# Tuning a minibinder against a Rhodococcus anti-sigma factor antagonist

The target, an anti-sigma factor antagonist from an unclassified Rhodococcus: MSKTASTEPMLQVGIEHRTDGIAVLSVCGEIDITTAPVLVPYLRKVTIDNGDLVLDLTRVPFLGCTGMALFDSAASRVRRRNATLTTAAQPQVRHILHRTGLDTTLGCCDTVDDALAAARRIPN

The starting design, a 65-residue minibinder: NEIKKILDELKKILPDMDEEDKAEVTEEYFKKLYKKLIASGSSSKFSENDFSALAFLFLKSYFFN

The predicted pose of the binder on its target:
């Protein structure tokens, strides 16, 4: 692991609860085995809520297997609550999501605005 | 050859792990494979993201449902 990277930017995670009922979970930084645990409490919080979820991964340059597994599990929880999950990501991450089939699972879009629009298209 | 040995080791240990641990261990093994490719001086166009995708597909192809 990148132990000498103690000065490396930490994974930054934030949640915005929008007035339209959509929650936006924003992530900045690399998601790998060492940083993925930071996501767990945030993902738990937003997937317990009843609203739709947008994952903003547009500032994530690398998405590791552990992160993909966490998001796959989160999508299952959101789907079980009959809510919508959409995702925005950088081109290289969208390419990987496509190769793994997660682009469909996560409702992958080019931009956060597109992900928000897609989440509103399926109202309940 | 060496890649097969690493993957065979991974296949032997994965069934006994919790789901959370499976993804972590799989990622570590695929990072090992990536490092071997880099160390061999390969000029391949493989990126670290490509290996993360391979790791996830490997995990799902041997998922335990």
């Amino acid at each position: 692991m990148s132990k000498t990277a103690s000065t490396e930017p930490m994974l930054q995670v934030g949640i915005e609860h929008r007035t339209d009922g959509i929650a936006v979970l924003s992530v900045c930084g690399e998601i790998d085995i060492t940083t993925a645990p930071v996501l767990v409490p945030y993902l738990r919080k937003v997937t317990i809520d009843n609203g739709d979820l947008v994952l903003d991964l547009t500032r994530v340059p690398f998405l590791g297997c552990t992160g993909m597994a966490l998001f796959d599990s989160a999508a299952s929880r959101v789907r079980r609550r009959n809510a919508t999950l959409t995702t925005a990501a950088q081109p290289q991450v969208r390419h990987i999501l496509h190769r793994t089939g997660l682009d469909t699972t996560l409702g992958c879009c080019d931009t956060v605005d597109d992900a928000l629009a897609a989440a509103r298209r399926i109202p309940n | 050859n060496e890649i097969k040995k690493i993957l065979d080791e991974l296949k032997k240990i994965l069934p006994d792990m919790d789901e959370e641990d499976k993804a972590e261990v799989t990622e570590e093994y695929f990072k090992k494979l990536y490092k071997k490719l880099i160390a061999s001086g390969s000029s391949s166009k493989f990126s670290e993201n490509d290996f993360s995708a391979l790791a996830f597909l490997f995990l799902k192809s041997y998922f335990f449902n």

The site on the target centres on the loop from Phe62 to Gly64 and the helix that begins at Cys65. Around these lie a loop bearing Glu30, Asp32 and Ile33, and a helical stretch bearing Ile96, Arg99 and Thr100. The binder meets this surface with its helices 2 and 3.

Every structure and binding outcome here is predicted by computer rather than measured. Each candidate is made from the baseline, meaning the best design so far, and compared with it. Mutations are always in the binder.

## 1. Asn1→Ser + Lys35→Glu + Glu48→Arg

Q: What follows from changing the first residue and reversing a charge on each of helices 2 and 3?

A: Computed binding goes up, and this candidate becomes the baseline. Binder positions 1 and 35 make no lasting target contact before or after. On helix 3, Glu48 rests against target Phe62; Arg48 keeps that contact and adds salt bridges to target Glu30 and Asp32. Replacing a negative charge with a positive one beside these acids is the likeliest cause, though the mutation is not tested alone.

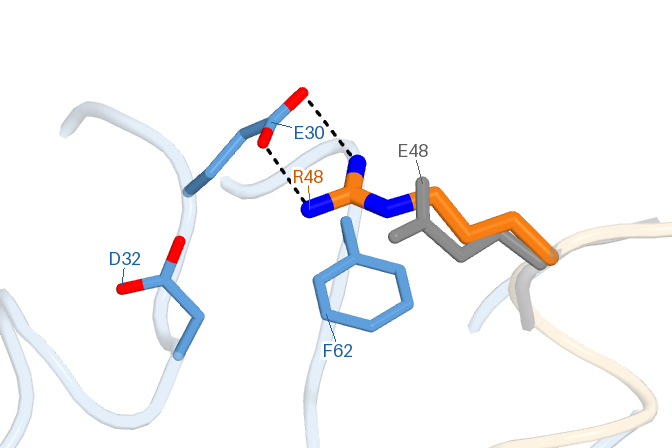
Glu48→Arg with target Glu30, Asp32 and Phe62, showing the old side chain in gray, the new in orange and target residues in blue. Throughout, dashed lines are the polar contacts of just the one model drawn; the text goes by what most predictions agree on, which may be fewer bonds.

## 2. Arg48→Phe + Phe56→Tyr + Leu57→Val

Q: How does helix 3 respond to these mutations?

A: The candidate scores far below the baseline, with no reliable placement on the target. Phe48 cannot form the arginine's salt bridges. Binder Phe56 normally sits among target Cys65, Met68, Ala69, Thr100 and Leu102, a largely nonpolar pocket that may suit a tyrosine hydroxyl poorly. Val57 also shortens a side chain that reaches target Thr100.

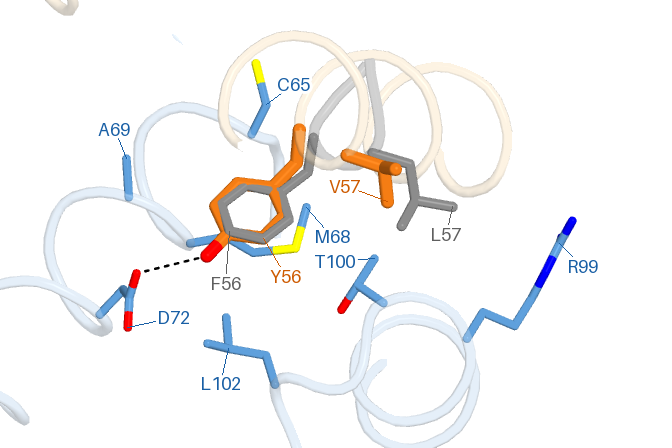
Phe56→Tyr + Leu57→Val, with target residues including Met68, Thr100 and Leu102.

## 3. Glu24→Tyr + Ala55→Asn

Q: What happens with an aromatic ring on helix 2 and an amide on helix 3?

A: Computed binding goes down sharply, and the binder sits differently. Glu24 lies against target Ile33, whereas Tyr24 meets target Ala69, Asp72 and Ser73. Ala55 touches target Cys65, but Asn55 finds no regular partner. Either mutation could be unsettling the original arrangement.

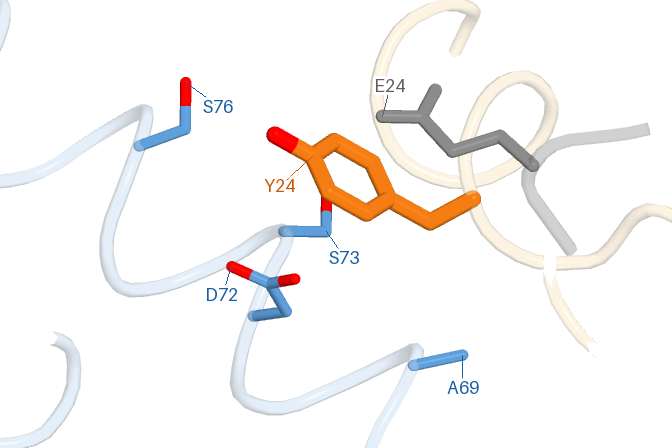
Glu24→Tyr with target Ala69, Asp72, Ser73 and Ser76, the old binder laid onto the new pose.

## 4. Ser52→His + Leu59→Phe

Q: What do rings at these helix 3 positions do?

A: This pair scores far below the baseline and leaves the complex uncertain. Binder Ser52 tucks against target Phe62 and hydrogen-bonds to the backbone of target Leu63, an approach that probably leaves little room for histidine. Binder Leu59 only grazes target Cys65, and its mutation's share in the result is unknown.

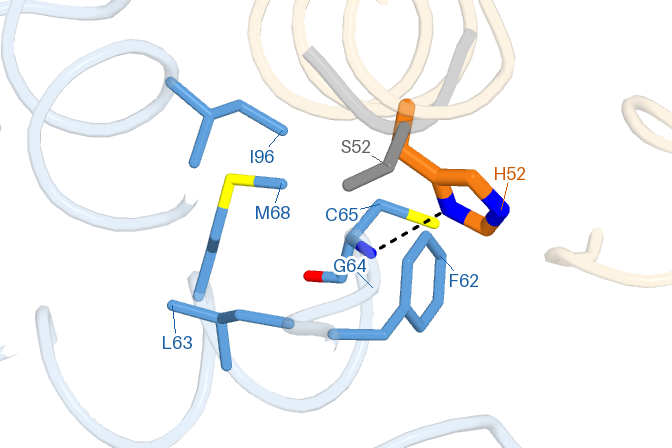
Ser52→His, with target residues including Phe62, Leu63 and Gly64.

## 5. Glu27→His + Ser52→Met

Q: Which way does computed binding move with histidine on helix 2 and methionine on helix 3?

A: It goes far down, and no dependable pose emerges. Binder Glu27 hydrogen-bonds to the backbone of target Ile33, Cys65 and Thr66, and to the Thr66 side chain. A carboxylate suits the exposed backbone NH groups at the start of a helix, a role histidine probably cannot fill. Met52, meanwhile, adds bulk and removes the serine hydroxyl.

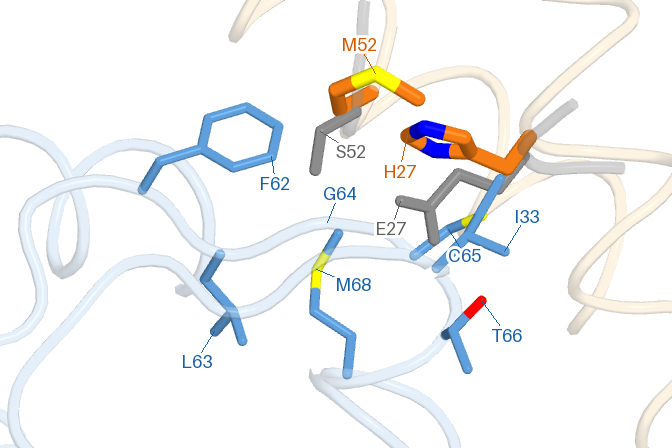
Glu27→His + Ser52→Met, with target residues including Ile33, Leu63, Cys65 and Thr66.

## 6. Arg48→Tyr + Asn49→Asp

Q: How do these neighbouring mutations on helix 3 fare?

A: They score far below the baseline. Tyr48 still touches target Phe62, but the salt bridges are gone. Asp49 keeps the asparagine's packing while trading a hydrogen bond with the target Pro61 backbone for one with target Gln92. Binder Ser52 also loses its backbone bond, and binder Glu28 leaves target Ile33. A more negative surface near the target's acidic loop plausibly contributes.

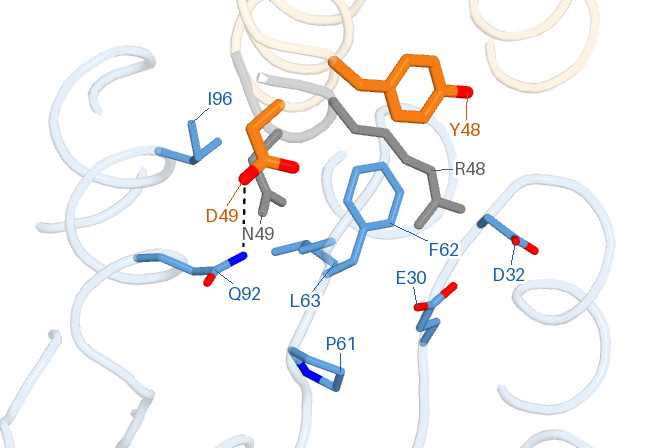
Arg48→Tyr + Asn49→Asp, with target residues including Glu30, Asp32, Phe62 and Gln92.

## 7. Glu24→Val + Ser52→Asp

Q: What if helix 2 gives up an acid and helix 3 takes one on?

A: Computed binding goes down steeply. Val24 preserves the contact with target Ile33. Asp52 lies against target Phe62 and Gly64 but lacks serine's bond to the Leu63 backbone. The links from binder Arg48 to target Glu30 and from binder Asn49 to target Pro61 also vanish, suggesting that aspartate disturbs this part of helix 3.

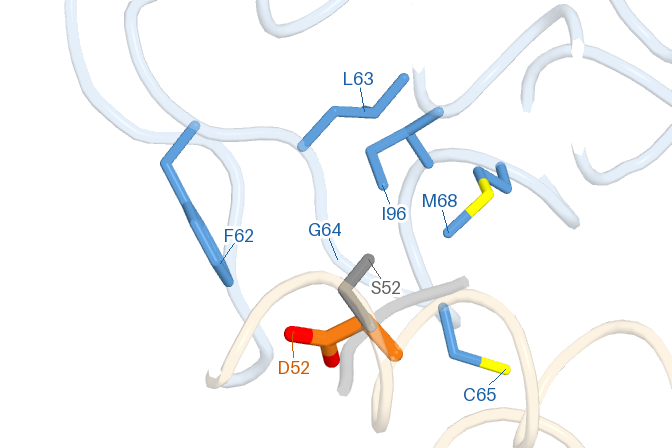
Ser52→Asp, with target residues including Phe62, Leu63 and Gly64.

## 8. Glu27→Trp + Asp50→Glu

Q: Where does tryptophan on helix 2, with a longer acid on helix 3, leave the design?

A: It scores far below the baseline, and its position on the target is unresolved. Tryptophan is bulky and cannot accept hydrogen bonds as Glu27 does. Binder Asp50 merely brushes target His95, so the mutation at 27 is the stronger suspect.

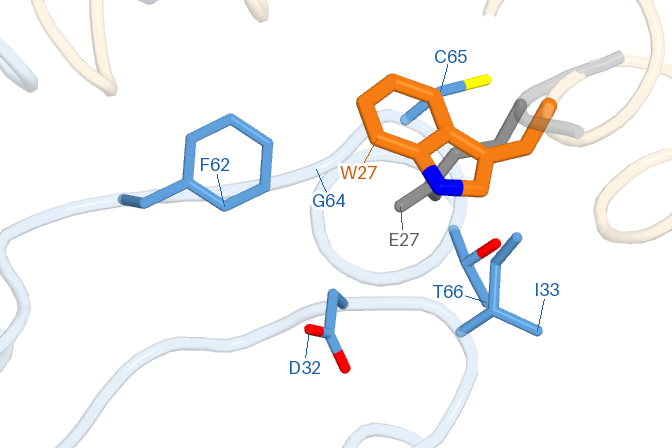
Glu27→Trp laid onto the earlier design's pose, near target Ile33, Cys65 and Thr66.

## 9. Glu28→Asp + Phe56→Leu

Q: What comes of a shorter acid and a smaller hydrophobic side chain?

A: Computed binding goes down a long way, with no trustworthy pose. Asp28 on helix 2 may fall short of target Ile33, which Glu28 touches, and leucine may underfill the pocket that binder Phe56 occupies. The two effects cannot be separated here.

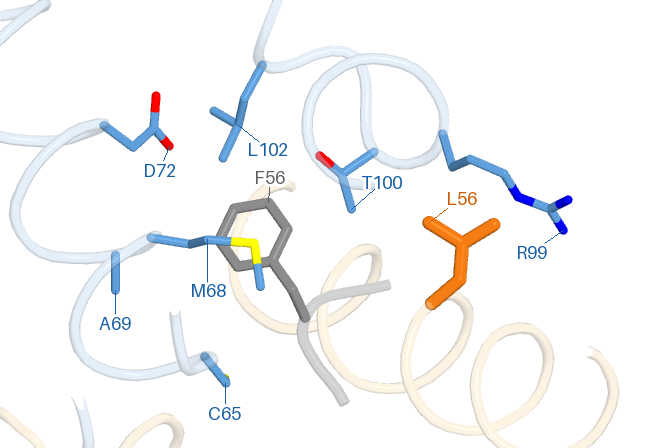
Phe56→Leu laid onto the earlier design's pose, near target Met68, Ala69 and Leu102.

## 10. Glu28→Trp + Asn49→Met + Phe56→Leu

Q: How does the same leucine fare in different company?

A: The candidate scores below the baseline. Leu56 stays in the pocket but no longer reaches target Ala69, consistent with a looser fit. Trp28 maintains contact with target Ile33. Met49 gives up the bond to target Pro61 while extending its packing to target Leu63 and Gln92, and binder Ser52 slips off target Phe62. Leucine at 56 is thus compatible with a defined pose, although both candidates carrying it lose ground.

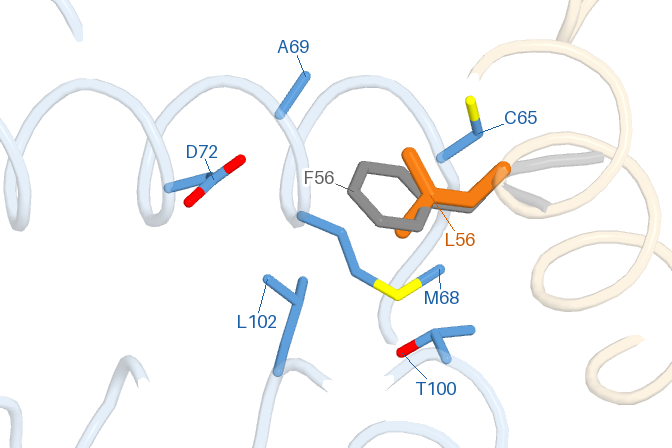
Phe56→Leu, with target residues including Cys65, Met68, Ala69 and Thr100.

## 11. Ala23→Val + Glu27→Leu + Asn49→Ser

Q: What is the effect of a more hydrophobic helix 2 and a smaller residue at 49?

A: Computed binding goes down heavily, and the binder cannot be placed with confidence. Leu27 has no side-chain atoms able to replace the glutamate's hydrogen bonds. Val23 might crowd target Thr66, which Ala23 touches, and Ser49 may not reach the target Pro61 backbone.

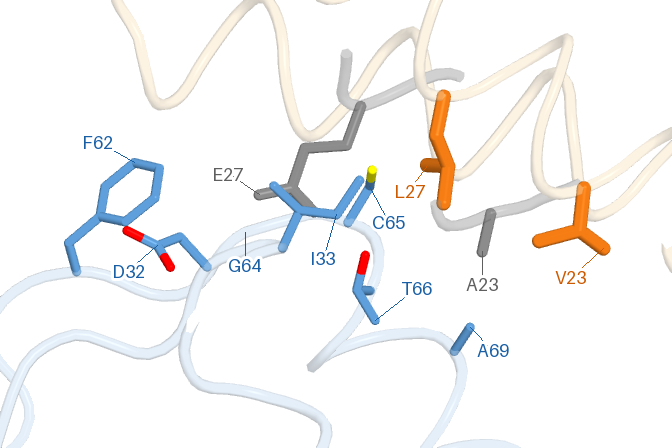
Ala23→Val + Glu27→Leu, with target residues including Ile33, Cys65 and Thr66.

## 12. Glu27→Thr + Arg48→Ala + Phe56→Ala

Q: What happens when all of these side chains shrink?

A: The result scores far below the baseline and has no settled pose. Threonine is probably too short for the Glu27 hydrogen bonds, Ala48 cannot pair with the target's acids, and Ala56 would leave the nonpolar pocket mostly empty. Any or all could matter.

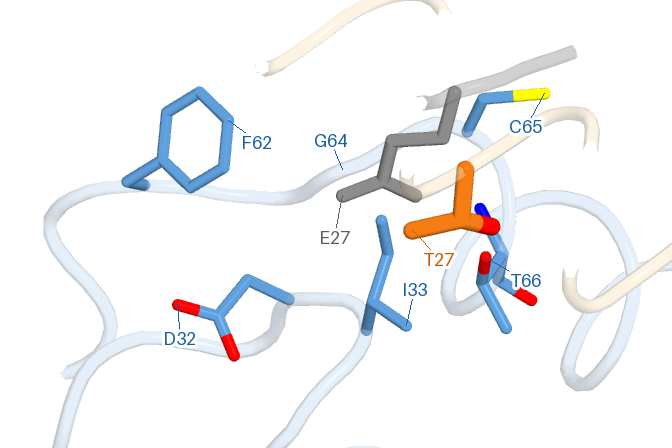
Glu27→Thr laid onto the earlier design's pose, near target Ile33, Cys65 and Thr66.

## 13. Glu27→Asp + Arg48→Lys + Asn49→His

Q: How do charge-preserving mutations at 27 and 48 perform alongside histidine at 49?

A: They send computed binding far down, leaving the pose in doubt. Aspartate has less reach toward the target backbone, lysine lacks arginine's broad guanidinium group, and histidine changes the shape lying against target Phe62 and Ile96. Geometry may matter as well as charge, though His49 clouds that inference.

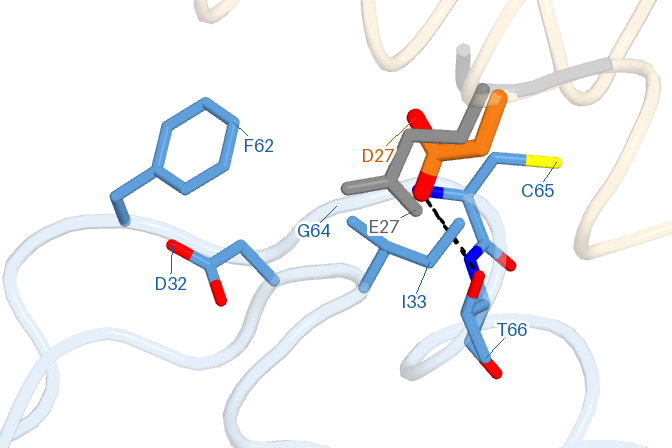
Glu27→Asp, with target residues including Ile33, Gly64, Cys65 and Thr66.

## 14. Asn49→Phe + Ala53→Lys

Q: What do an aromatic ring and a positive charge bring to helix 3?

A: This candidate scores far below the baseline, without a convincing complex. Binder Asn49 and Ala53 both lie against target Ile96. Phenylalanine removes the amide available for bonding to target Pro61, while lysine would put a charge by nonpolar Ile96 and might be repelled by target Arg99.

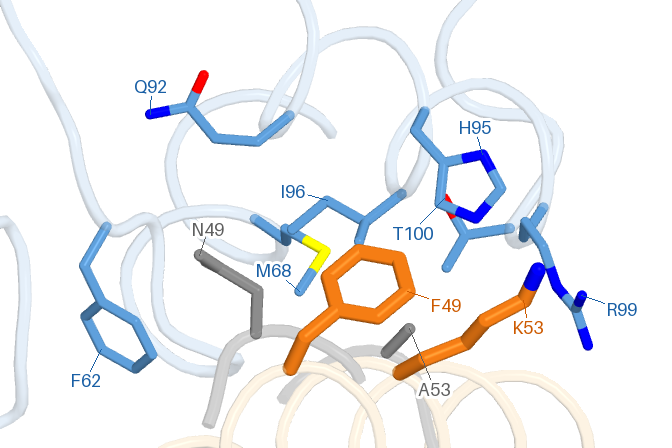
Asn49→Phe + Ala53→Lys laid onto the earlier design's pose, near target Phe62, Ile96 and Arg99.

## 15. Glu24→Gln + Ala53→Ile

Q: What about an amide at 24 and a branched hydrophobic residue at 53?

A: The pair scores above the baseline and is carried forward. Gln24 touches target Ile33 as glutamate does. Ile53 keeps alanine's contact with target Ile96 and extends to target Arg99 and Thr100, so fuller packing may explain the gain, though removing the charge at 24 could also help. The gain comes even as binder Asn49 parts from target Pro61 and Phe62.

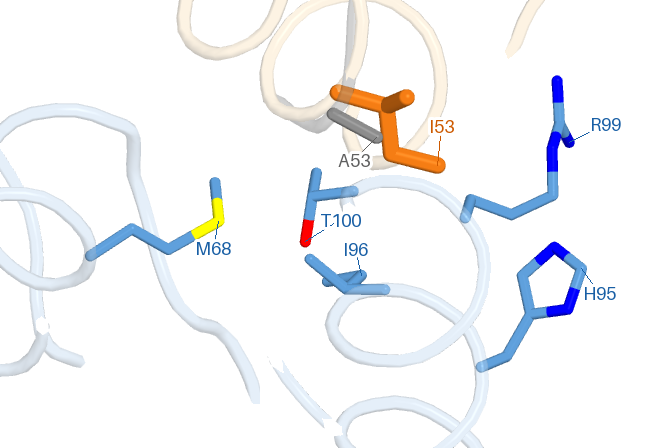
Ala53→Ile, with target residues including Ile96, Arg99 and Thr100.

## 16. Glu27→Gln + Glu28→Asp + Lys60→Arg

Q: How does the design take this set of conservative mutations?

A: Computed binding goes down sharply, and no pose is well supported. Gln27 has glutamate's length but not its charge, which probably matters at the start of the target helix. Asp28 shortens a side chain touching target Ile33, and Arg60 on helix 3 may alter the salt bridge that Lys60 makes with target Asp72.

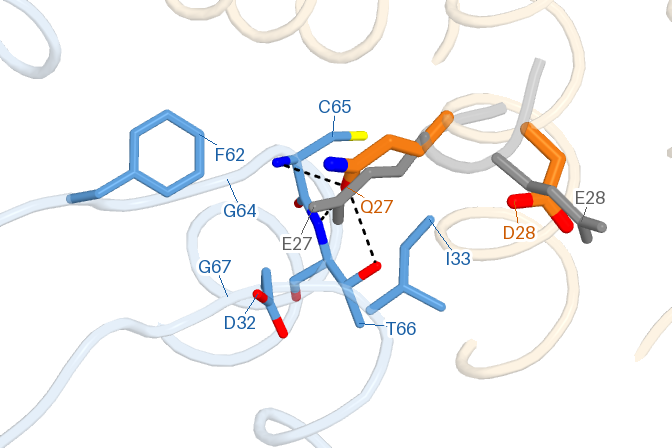
Glu27→Gln + Glu28→Asp, with target residues including Asp32, Ile33, Cys65 and Thr66.

## 17. Ser52→Lys + Ile53→Leu

Q: What results from lysine at 52 and different branching at 53?

A: The candidate scores far below the baseline, with its placement unclear. Lysine is probably too long for serine's niche by target Phe62 and Leu63, in keeping with the histidine, methionine and aspartate candidates. Whether leucine could match the packing of binder Ile53 remains open.

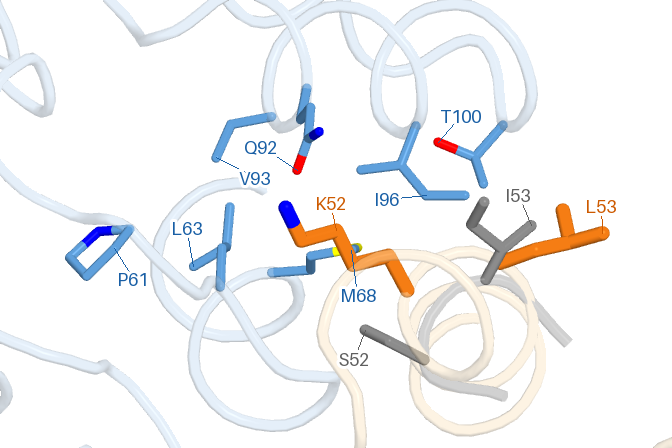
Ser52→Lys + Ile53→Leu, with target residues including Leu63, Met68, Ile96 and Thr100.

## 18. Ile6→Val + Glu20→Leu

Q: What follows from trimming a helix 1 side chain and replacing a helix 2 acid with leucine?

A: Computed binding goes up, and both mutations are kept. Binder position 6 has no lasting target contact either way, nor does Glu20, while Leu20 only skims target Thr66 and Leu70. Nearby, binder Ala23 and Gln24 settle against target Thr66, and Gln24 gains a hydrogen bond to the target Ile33 backbone as binder Glu27 loses its own. Binder Arg48 also loses its bridge to target Asp32. Helix 2 may be seating differently, but these mixed changes do not clearly explain the gain.

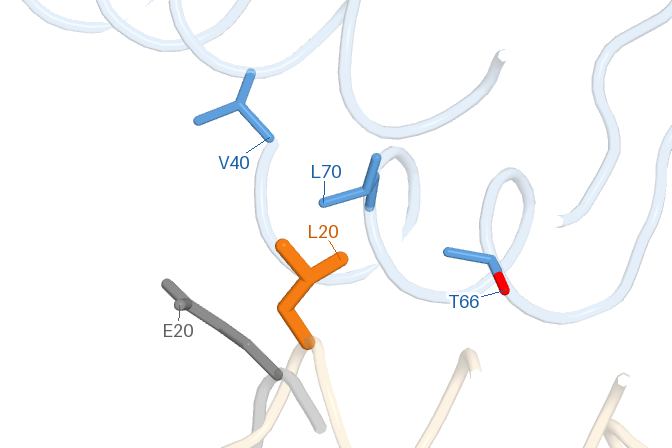
Glu20→Leu with target Val40, Thr66 and Leu70.

## The final design and what the target wants

Candidate 18 is the best overall and scores far above the start in computed binding. It carries Asn1→Ser + Ile6→Val + Glu20→Leu + Glu24→Gln + Lys35→Glu + Glu48→Arg + Ala53→Ile.

Its sequence: SEIKKVLDELKKILPDMDELDKAQVTEEYFKKLYEKLIASGSSSKFSRNDFSILAFLFLKSYFFN

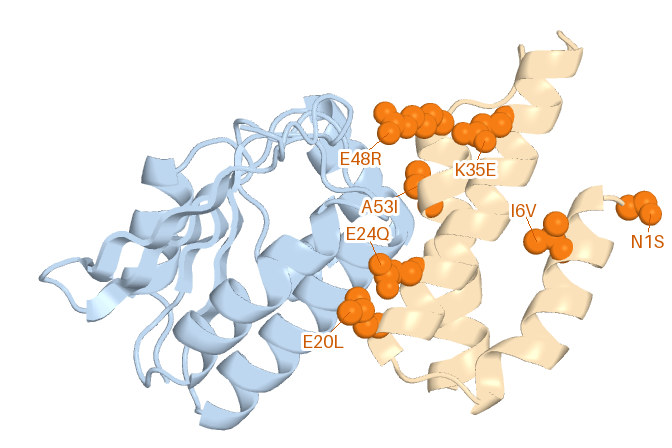
The whole final complex, with the target pale blue, the binder pale orange and side chains that differ from the start as orange spheres.

Because mutations always come in groups, preferences at single positions are inferences. On binder helix 2, the predictions favor glutamate at 27, hydrogen-bonded to target Cys65 and Thr66. Beside it, a small Ala23 fits against target Thr66, and Gln24 bonds to the target Ile33 backbone.

On binder helix 3, they favor arginine at 48 by the target's acidic loop, a small serine at 52 against the backbone of target Leu63 and Cys65, isoleucine at 53 over target Ile96, and phenylalanine at 56 in the nonpolar pocket. Binder Asn49 also touches Ile96, binder Ala55 and Leu59 cover target Cys65, and binder Lys60 pairs with target Asp72.

The predictions argue against replacing binder Glu27, even with aspartate or glutamine, enlarging Ser52, removing the positive charge at 48, or making Phe56 smaller or more polar. They favor keeping those anchors while adding complementary charge and hydrophobic packing around them.